A surface that mixes exposed hydrocarbon with charged and polar groups poses a chemical problem: a binder must cover the greasy parts without stranding the polar ones away from water. Such a site was offered here by a winged helix family transcriptional regulator from Clostridia, possibly a single domain of it.

Target sequence: MRLYVYKLVTTFLYNGVKEVNIVAENKVELGGVLVDFSARRVFVGGEEIRLMPQEFNLLMVLIKYHDCALSREKLLQLAWGYTYAGDTRTVDVHIQKLRQKLGLEKTIQTVFKLGYRLNADI

Starting minibinder: SLEELRKKKKMLKILIKLLKKMVKEKEEEGNENGEIVARFSLSQAKKALKRTKKEIKEEEAKQ

Backbone model:
Amino acid sequence: MRLYVYKLVTTFLYNGVKEVNIVAENKVELGGVLVDFSARRVFVGGEEIRLMPQEFNLLMVLIKYHDCALSREKLLQLAWGYTYAGDTRTVDVHIQKLRQKLGLEKTIQTVFKLGYRLNADI
Amino acid sequence: SLEELRKKKKMLKILIKLLKKMVKEKEEEGNENGEIVARFSLSQAKKALKRTKKEIKEEEAKQ
């Protein structure tokens, strides 16, 4: 069990019944990164890391489909939009930026000849 | 201890029920971000329960 789930459990036990508190935060923690979905901000060690809009969108898609390998084509469709006609190599560039900016080289895995997967356990 | 693991198991089952309700609520509200967070949390809680059940069986086997 990881830190954010542990915090949810602790908050639930300590405060009783307030389910709304958990959702109102709209935050996920993975691989040492805190992601704030409401503010569209990310933090590493308490320090905010600036992401471009499409970098954040790609991160959200990876979190939504955590532990699933997604093709570059599917990632492009989900993060850039259904009708986006851009080069799938754009996905590779953004993955590299996410890995570098957030220290997620182990968490965001390349699945050879298939695409990328966010391993939520690393 | 085995007692602590069993308490953790009970707590995780309660948390999973709560998270399932939250997923449904966020889905019905059309709250996409809230749904993503709740589904991620639910997935992690289910994994934690599976690990805890394994640990309980291992401790029981030592008896």

All structures and outcomes below were predicted by computation, and none was measured in the laboratory.

Initially, binder helix 1 laid Met11, Ile14, Leu15 and Leu18 against the target's Val9, Phe12 and Leu13. On binder helix 2, Val37 and Phe40 covered a patch around target Val28, flanked by salt bridges from binder Glu32 and Lys47.

## Mutant 1: R51Y

Following R51Y, the complex showed impaired predicted binding. Neither arginine nor tyrosine at this helix 2 position touched the target steadily, so local contacts did not explain the result. Farther away, binder Ile14 lost its contact with target Phe12. The starting design was retained.

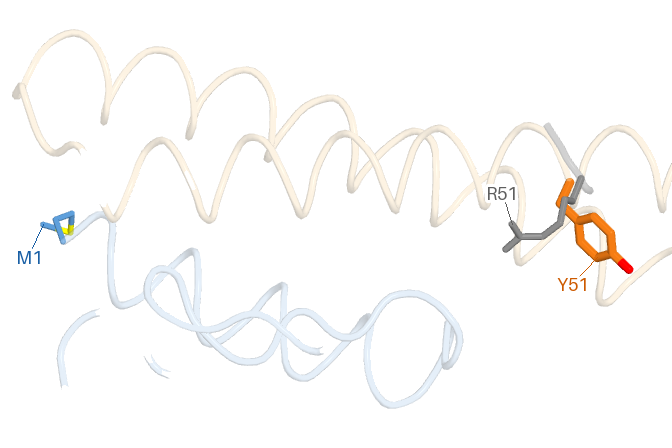
R51Y is shown with target Met1, with the old side chain in gray, the new one in orange and the target's residues in blue. Throughout, dashed lines are the polar contacts of just the one model drawn; the description keeps to bonds found in a majority of the models.

## Mutant 2: M11Q+Q44K

Variant M11Q+Q44K behaved as an improved binder in the predictions. On helix 1, residue 11 switched from target Leu13 to Phe12. On helix 2, residue 44 left target Val5 for Val20 and hydrogen-bonded to the Glu29 backbone. Lysine's long stem and donor tip plausibly suited that pairing, though neither edit was tested alone. Both were carried forward.

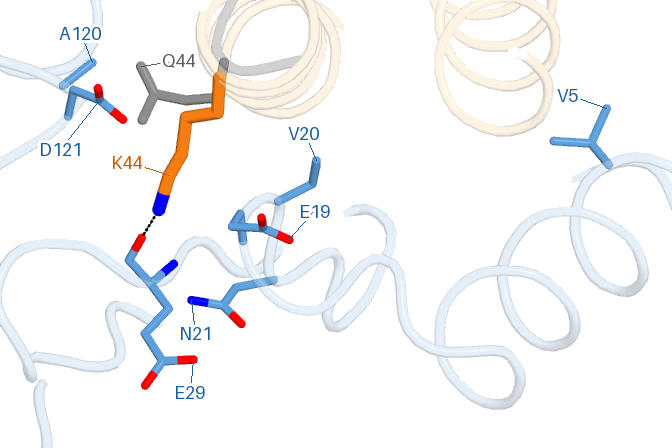
Q44K is shown with target Val5, Glu19, Val20 and Glu29.

## Mutant 3: I14W+K21P+K26E

Due to I14W+K21P+K26E, all in helix 1, the modelled interaction was undermined. The binder shifted, with Trp14 meeting target Leu13 and Gly16 instead of Phe12. Reversing the charge at position 26 removed a salt bridge to target Glu25. Position 21 had no lasting contact either way, but proline may have distorted the helix. The edits were dropped.

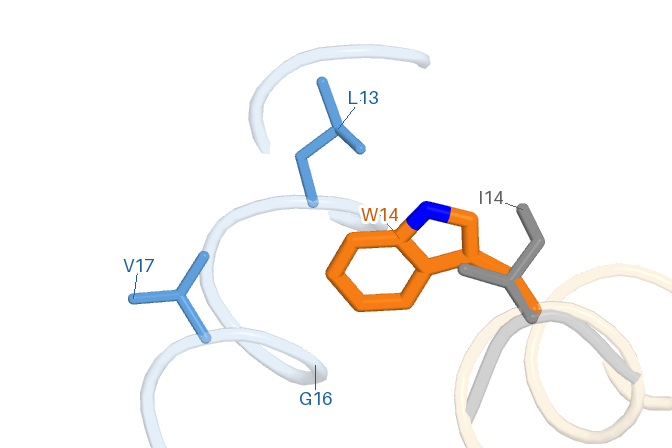
I14W is shown with target Leu13, Gly16 and Val17, with the old binder overlaid on the new pose.

## Mutant 4: S43Y

The S43Y mutation compromised predicted affinity for the target. On helix 2, serine had hydrogen-bonded to target His66; tyrosine lay against His66 and Ala120 and bonded to Asp121 instead. Binder Lys8 and Lys26 also lost their salt bridges, suggesting that accommodating the ring had costs elsewhere. Ser43 stayed.

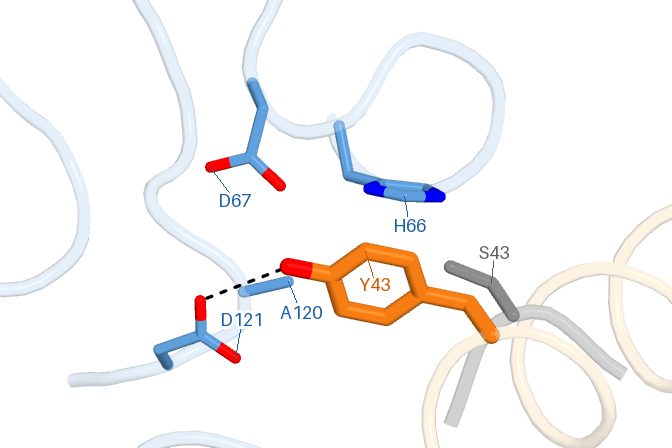
S43Y is shown with target His66, Ala120 and Asp121.

## Mutant 5: G34Q+E35T+K47H

Following G34Q+E35T+K47H on helix 2, computed binding improved. Gln34 reached target Asn26, whereas glycine had only grazed Glu25, and position 35 remained without a steady partner. His47 replaced lysine's salt bridge to target Asp67 with a hydrogen bond and touched Ala120 as well as Asp121. Fuller packing may have helped, but the binder also moved, exchanging contacts elsewhere. All three edits entered the best design so far.

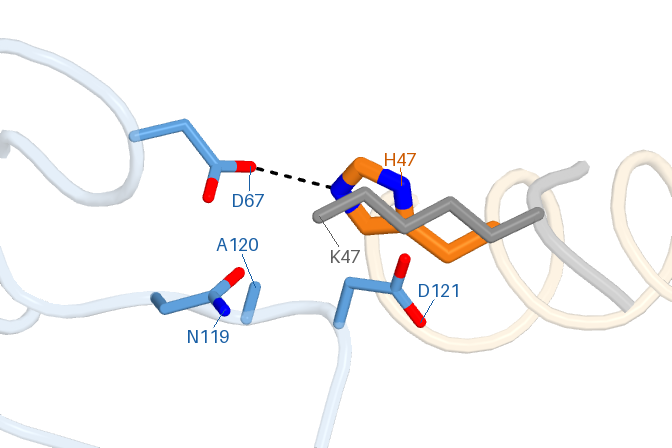
K47H is shown with target Asp67, Ala120 and Asp121.

## Mutant 6: L15F+V37A+S43D

Variant L15F+V37A+S43D was modelled as a severely compromised binder. As the pose changed, residue 15 on helix 1 moved from target Gly16 to Val20. On helix 2, Ala37 kept target Phe37 but lost Val23, Asn26, Lys27 and Val28, while Asp43 preserved the hydrogen bond to target His66. Added bulk, lost packing or new charge could each have contributed, and none of the edits was kept.

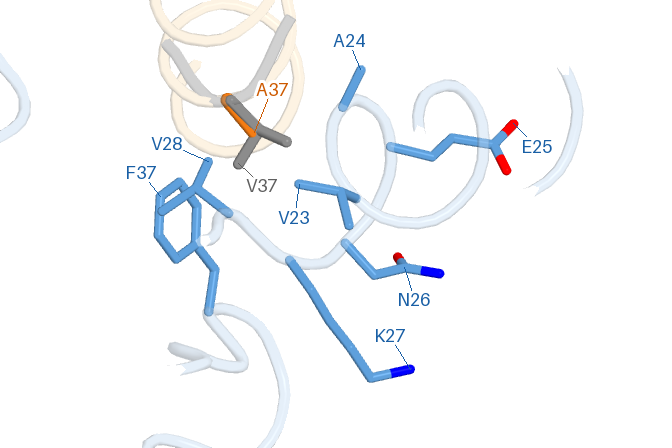
V37A is shown with target Val23, Asn26, Lys27, Val28 and Phe37.

## Mutant 7: N33M

With N33M, the predicted interaction was essentially undisturbed. Methionine kept this helix 2 position against target Phe37 and added Asn26. Binder Ile14 gained target Leu13 while binder Val37 lost target Lys27, so the changes may have cancelled. Asn33 remained.

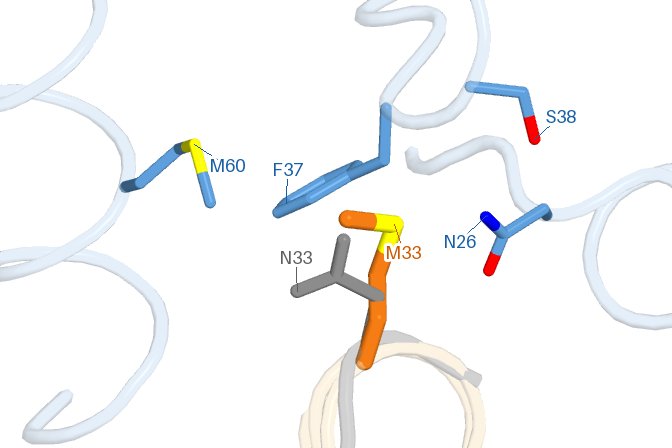
N33M is shown with target Asn26 and Phe37.

## Mutant 8: I14E

The I14E mutation boosted predicted affinity. Isoleucine on helix 1 had merely brushed target Phe12, whereas glutamate rested against it. Glutamate's methylene groups can cover a ring while its charge stays in water, which may have suited this position. The edit was adopted.

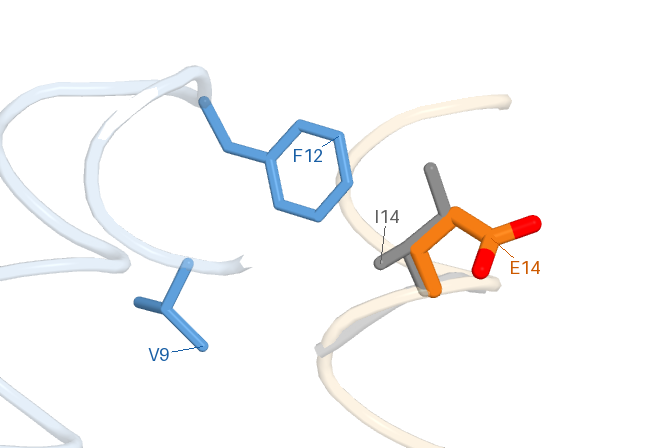
I14E is shown with target Val9 and Phe12.

## Mutant 9: K8P+L19V+F40M

Following K8P+L19V+F40M, predicted binding was greatly impaired, and the binder could not be placed reliably. On helix 1, Lys8 had lacked a steady partner and Leu19 had skimmed target Val23. Phe40 on helix 2, however, had nestled among target Val28, Leu30, Ile63, His66, Leu118 and Ala120. Losing that ring and putting proline in a helix were both plausible causes. The mutant was discarded.

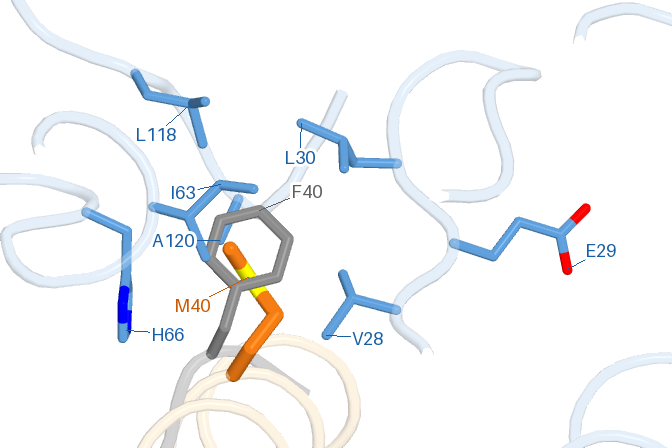
F40M is shown with target Val28, Leu30, Ile63, His66 and Leu118.

## Mutant 10: E32L+V37A

Variant E32L+V37A was predicted to bind about as well as the best design so far. On helix 2, Leu32 gave up the salt bridge to target Lys64, and Ala37 again retained only target Phe37. New contacts from binder Met22 and Gln34 may have compensated. Neither edit was kept, but V37A alone now seemed an unlikely explanation for mutant 6.

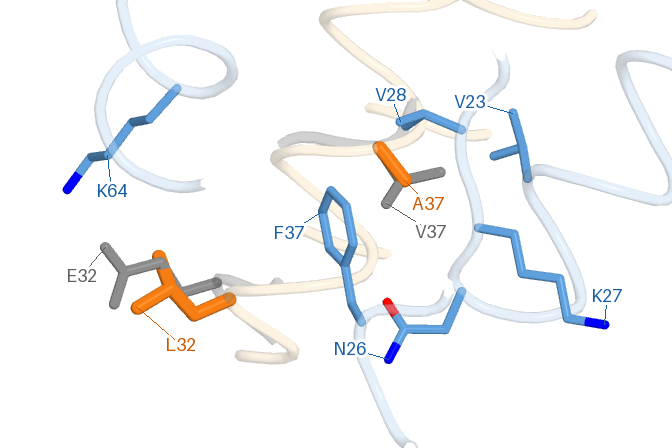
E32L+V37A is shown with target Val28, Phe37 and Lys64.

## Mutant 11: L18M+H47F

Due to L18M+H47F, the computed interaction was badly undermined. Leu18 on helix 1 had touched target Val5, Val9 and Val20; methionine kept only Val20. Phe47 on helix 2 lost the hydrogen bond to target Asp67 and set a nonpolar ring against Asp67 and Asp121. That was probably a poor match, although its effect was not isolated. Both edits were rejected.

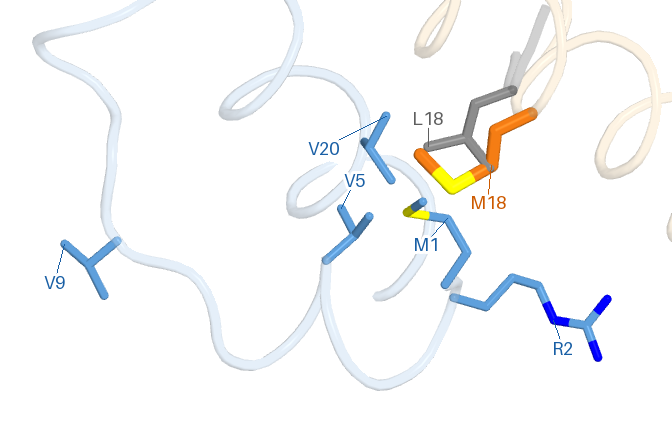
L18M is shown with target Val5, Val9 and Val20.

## Mutant 12: L18F

The L18F mutation sharply compromised predicted affinity. Phenylalanine retained target Val5 and Val9 but lost Val20, and binder Leu15 came away from target Gly16. The rigid ring may have kept helix 1 from seating closely, and the edit was set aside.

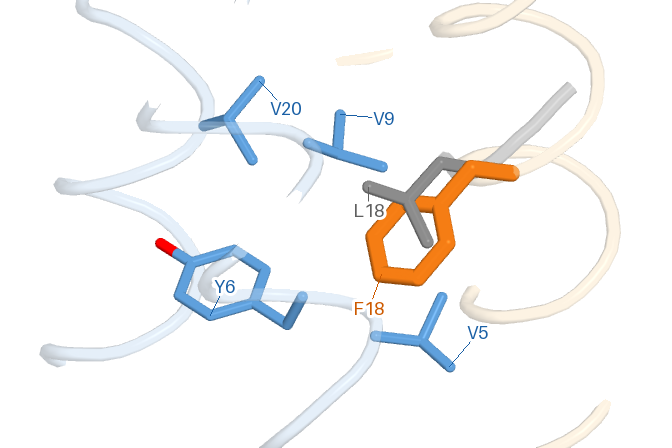
L18F is shown with target Val5, Val9 and Val20.

## Mutant 13: E14I+Q34L+R39K

Following E14I+Q34L+R39K, the complex showed weaker modelled binding. Restoring Ile14 removed the contact with target Phe12. On helix 2, Leu34 made fuller contact with target Asn26, and Lys39, like arginine, scarcely reached target His66. Undoing I14E plausibly contributed, given mutant 8. The best design so far stood.

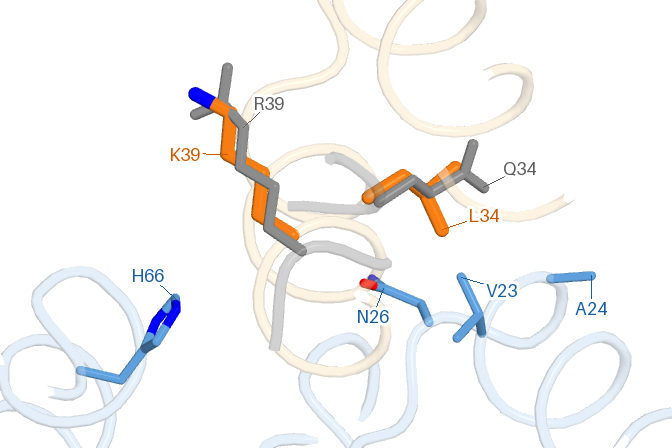
Q34L+R39K is shown with target Asn26 and His66.

## Mutant 14: S41V+K44E

Variant S41V+K44E behaved as a far poorer binder in the predictions, with no dependable placement. On helix 2, Ser41 had hydrogen-bonded to target Glu19, while Lys44 had formed a salt bridge with Glu19 and bonded to the target's Glu29 backbone. The edits removed both donors and probably introduced charge repulsion. Neither was retained.

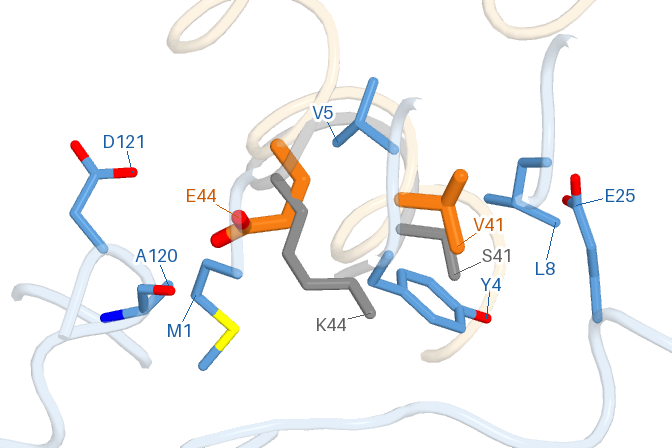
S41V+K44E is shown with target Tyr4, Val5, Glu25 and Asp121.

## Mutant 15: L18R+K26A

Due to L18R+K26A on helix 1, the predicted interaction was reinforced. Arg18 kept target Val20 but released Val5 and Val9, and position 26 had no stable contact before or after. Binder Met22 gained target Ala24, and binder Gln34 hydrogen-bonded to the target's Val23 backbone and, through its own backbone, to Asn26. The benefit may therefore have been indirect. Both edits were carried forward.

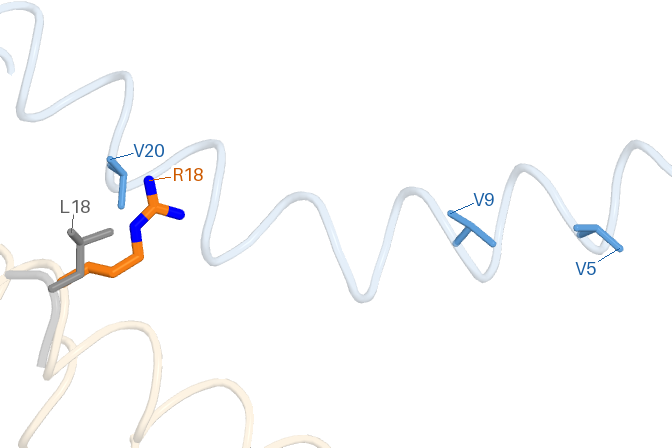
L18R is shown with target Val5, Val9 and Val20.

## Mutant 16: R18V

The R18V mutation left predicted affinity about the same. Valine touched target Val20 as arginine had, suggesting that positive charge was unnecessary here. Arg18 stayed.

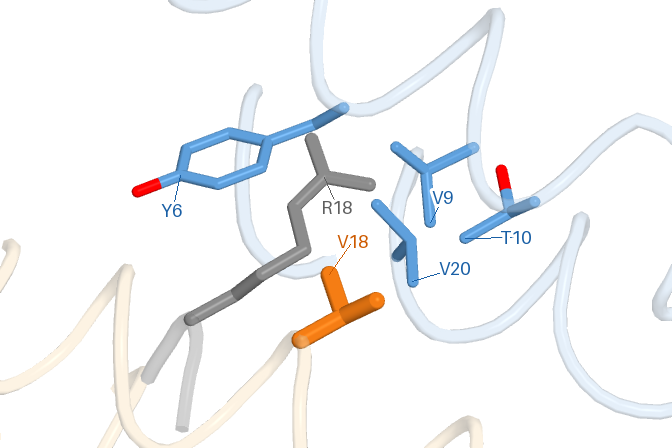
R18V is shown with target Val9 and Val20.

## What the target wanted

The best design overall was mutant 15, which carried M11Q+I14E+L18R+K26A+G34Q+E35T+Q44K+K47H. It had a confidently modelled interface and was predicted to bind far better than the start.

Final sequence: SLEELRKKKKQLKELIKRLKKMVKEAEEEGNENQTIVARFSLSKAKHALKRTKKEIKEEEAKQ

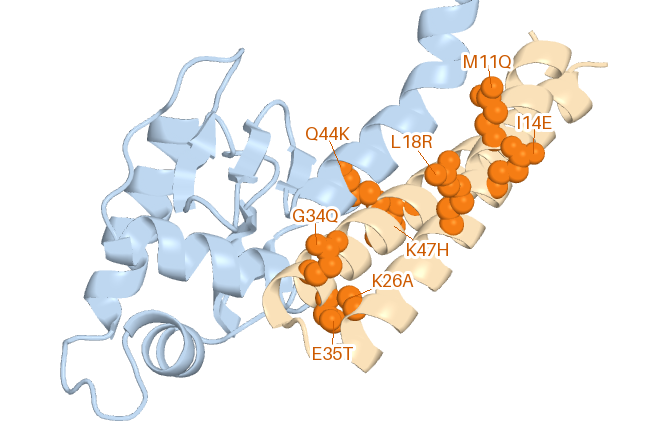
The final complex is shown with the target in pale blue, the binder in pale orange and side chains that differ from the start as orange spheres.

The predictions favored an interface carried mainly by binder helix 2, with aromatic Phe40 among target Val28, Leu30, Ile63 and Leu118, and aliphatic Ile36 and Val37 alongside. Around this core they favored matched polar groups: Ser41 and a positive Lys44 for target Glu19, a small Ser43 for target His66, and a hydrogen-bonding His47 for target Asp67. Binder Arg51 ultimately formed a salt bridge with target Asp121. On helix 1, they favored glutamate at 14, with residues 15, 18 and 22 lying along the target from Gly16 to Ala24.

Binder positions 32, 33 and 37 showed some tolerance. The predictions disfavored the aromatic rings tried at 18, 43 and 51. Less certainly, because these edits came in combination, they also argued against proline in helix 1, replacing Phe40, a nonpolar ring at 47, and removing the donors that faced target Glu19.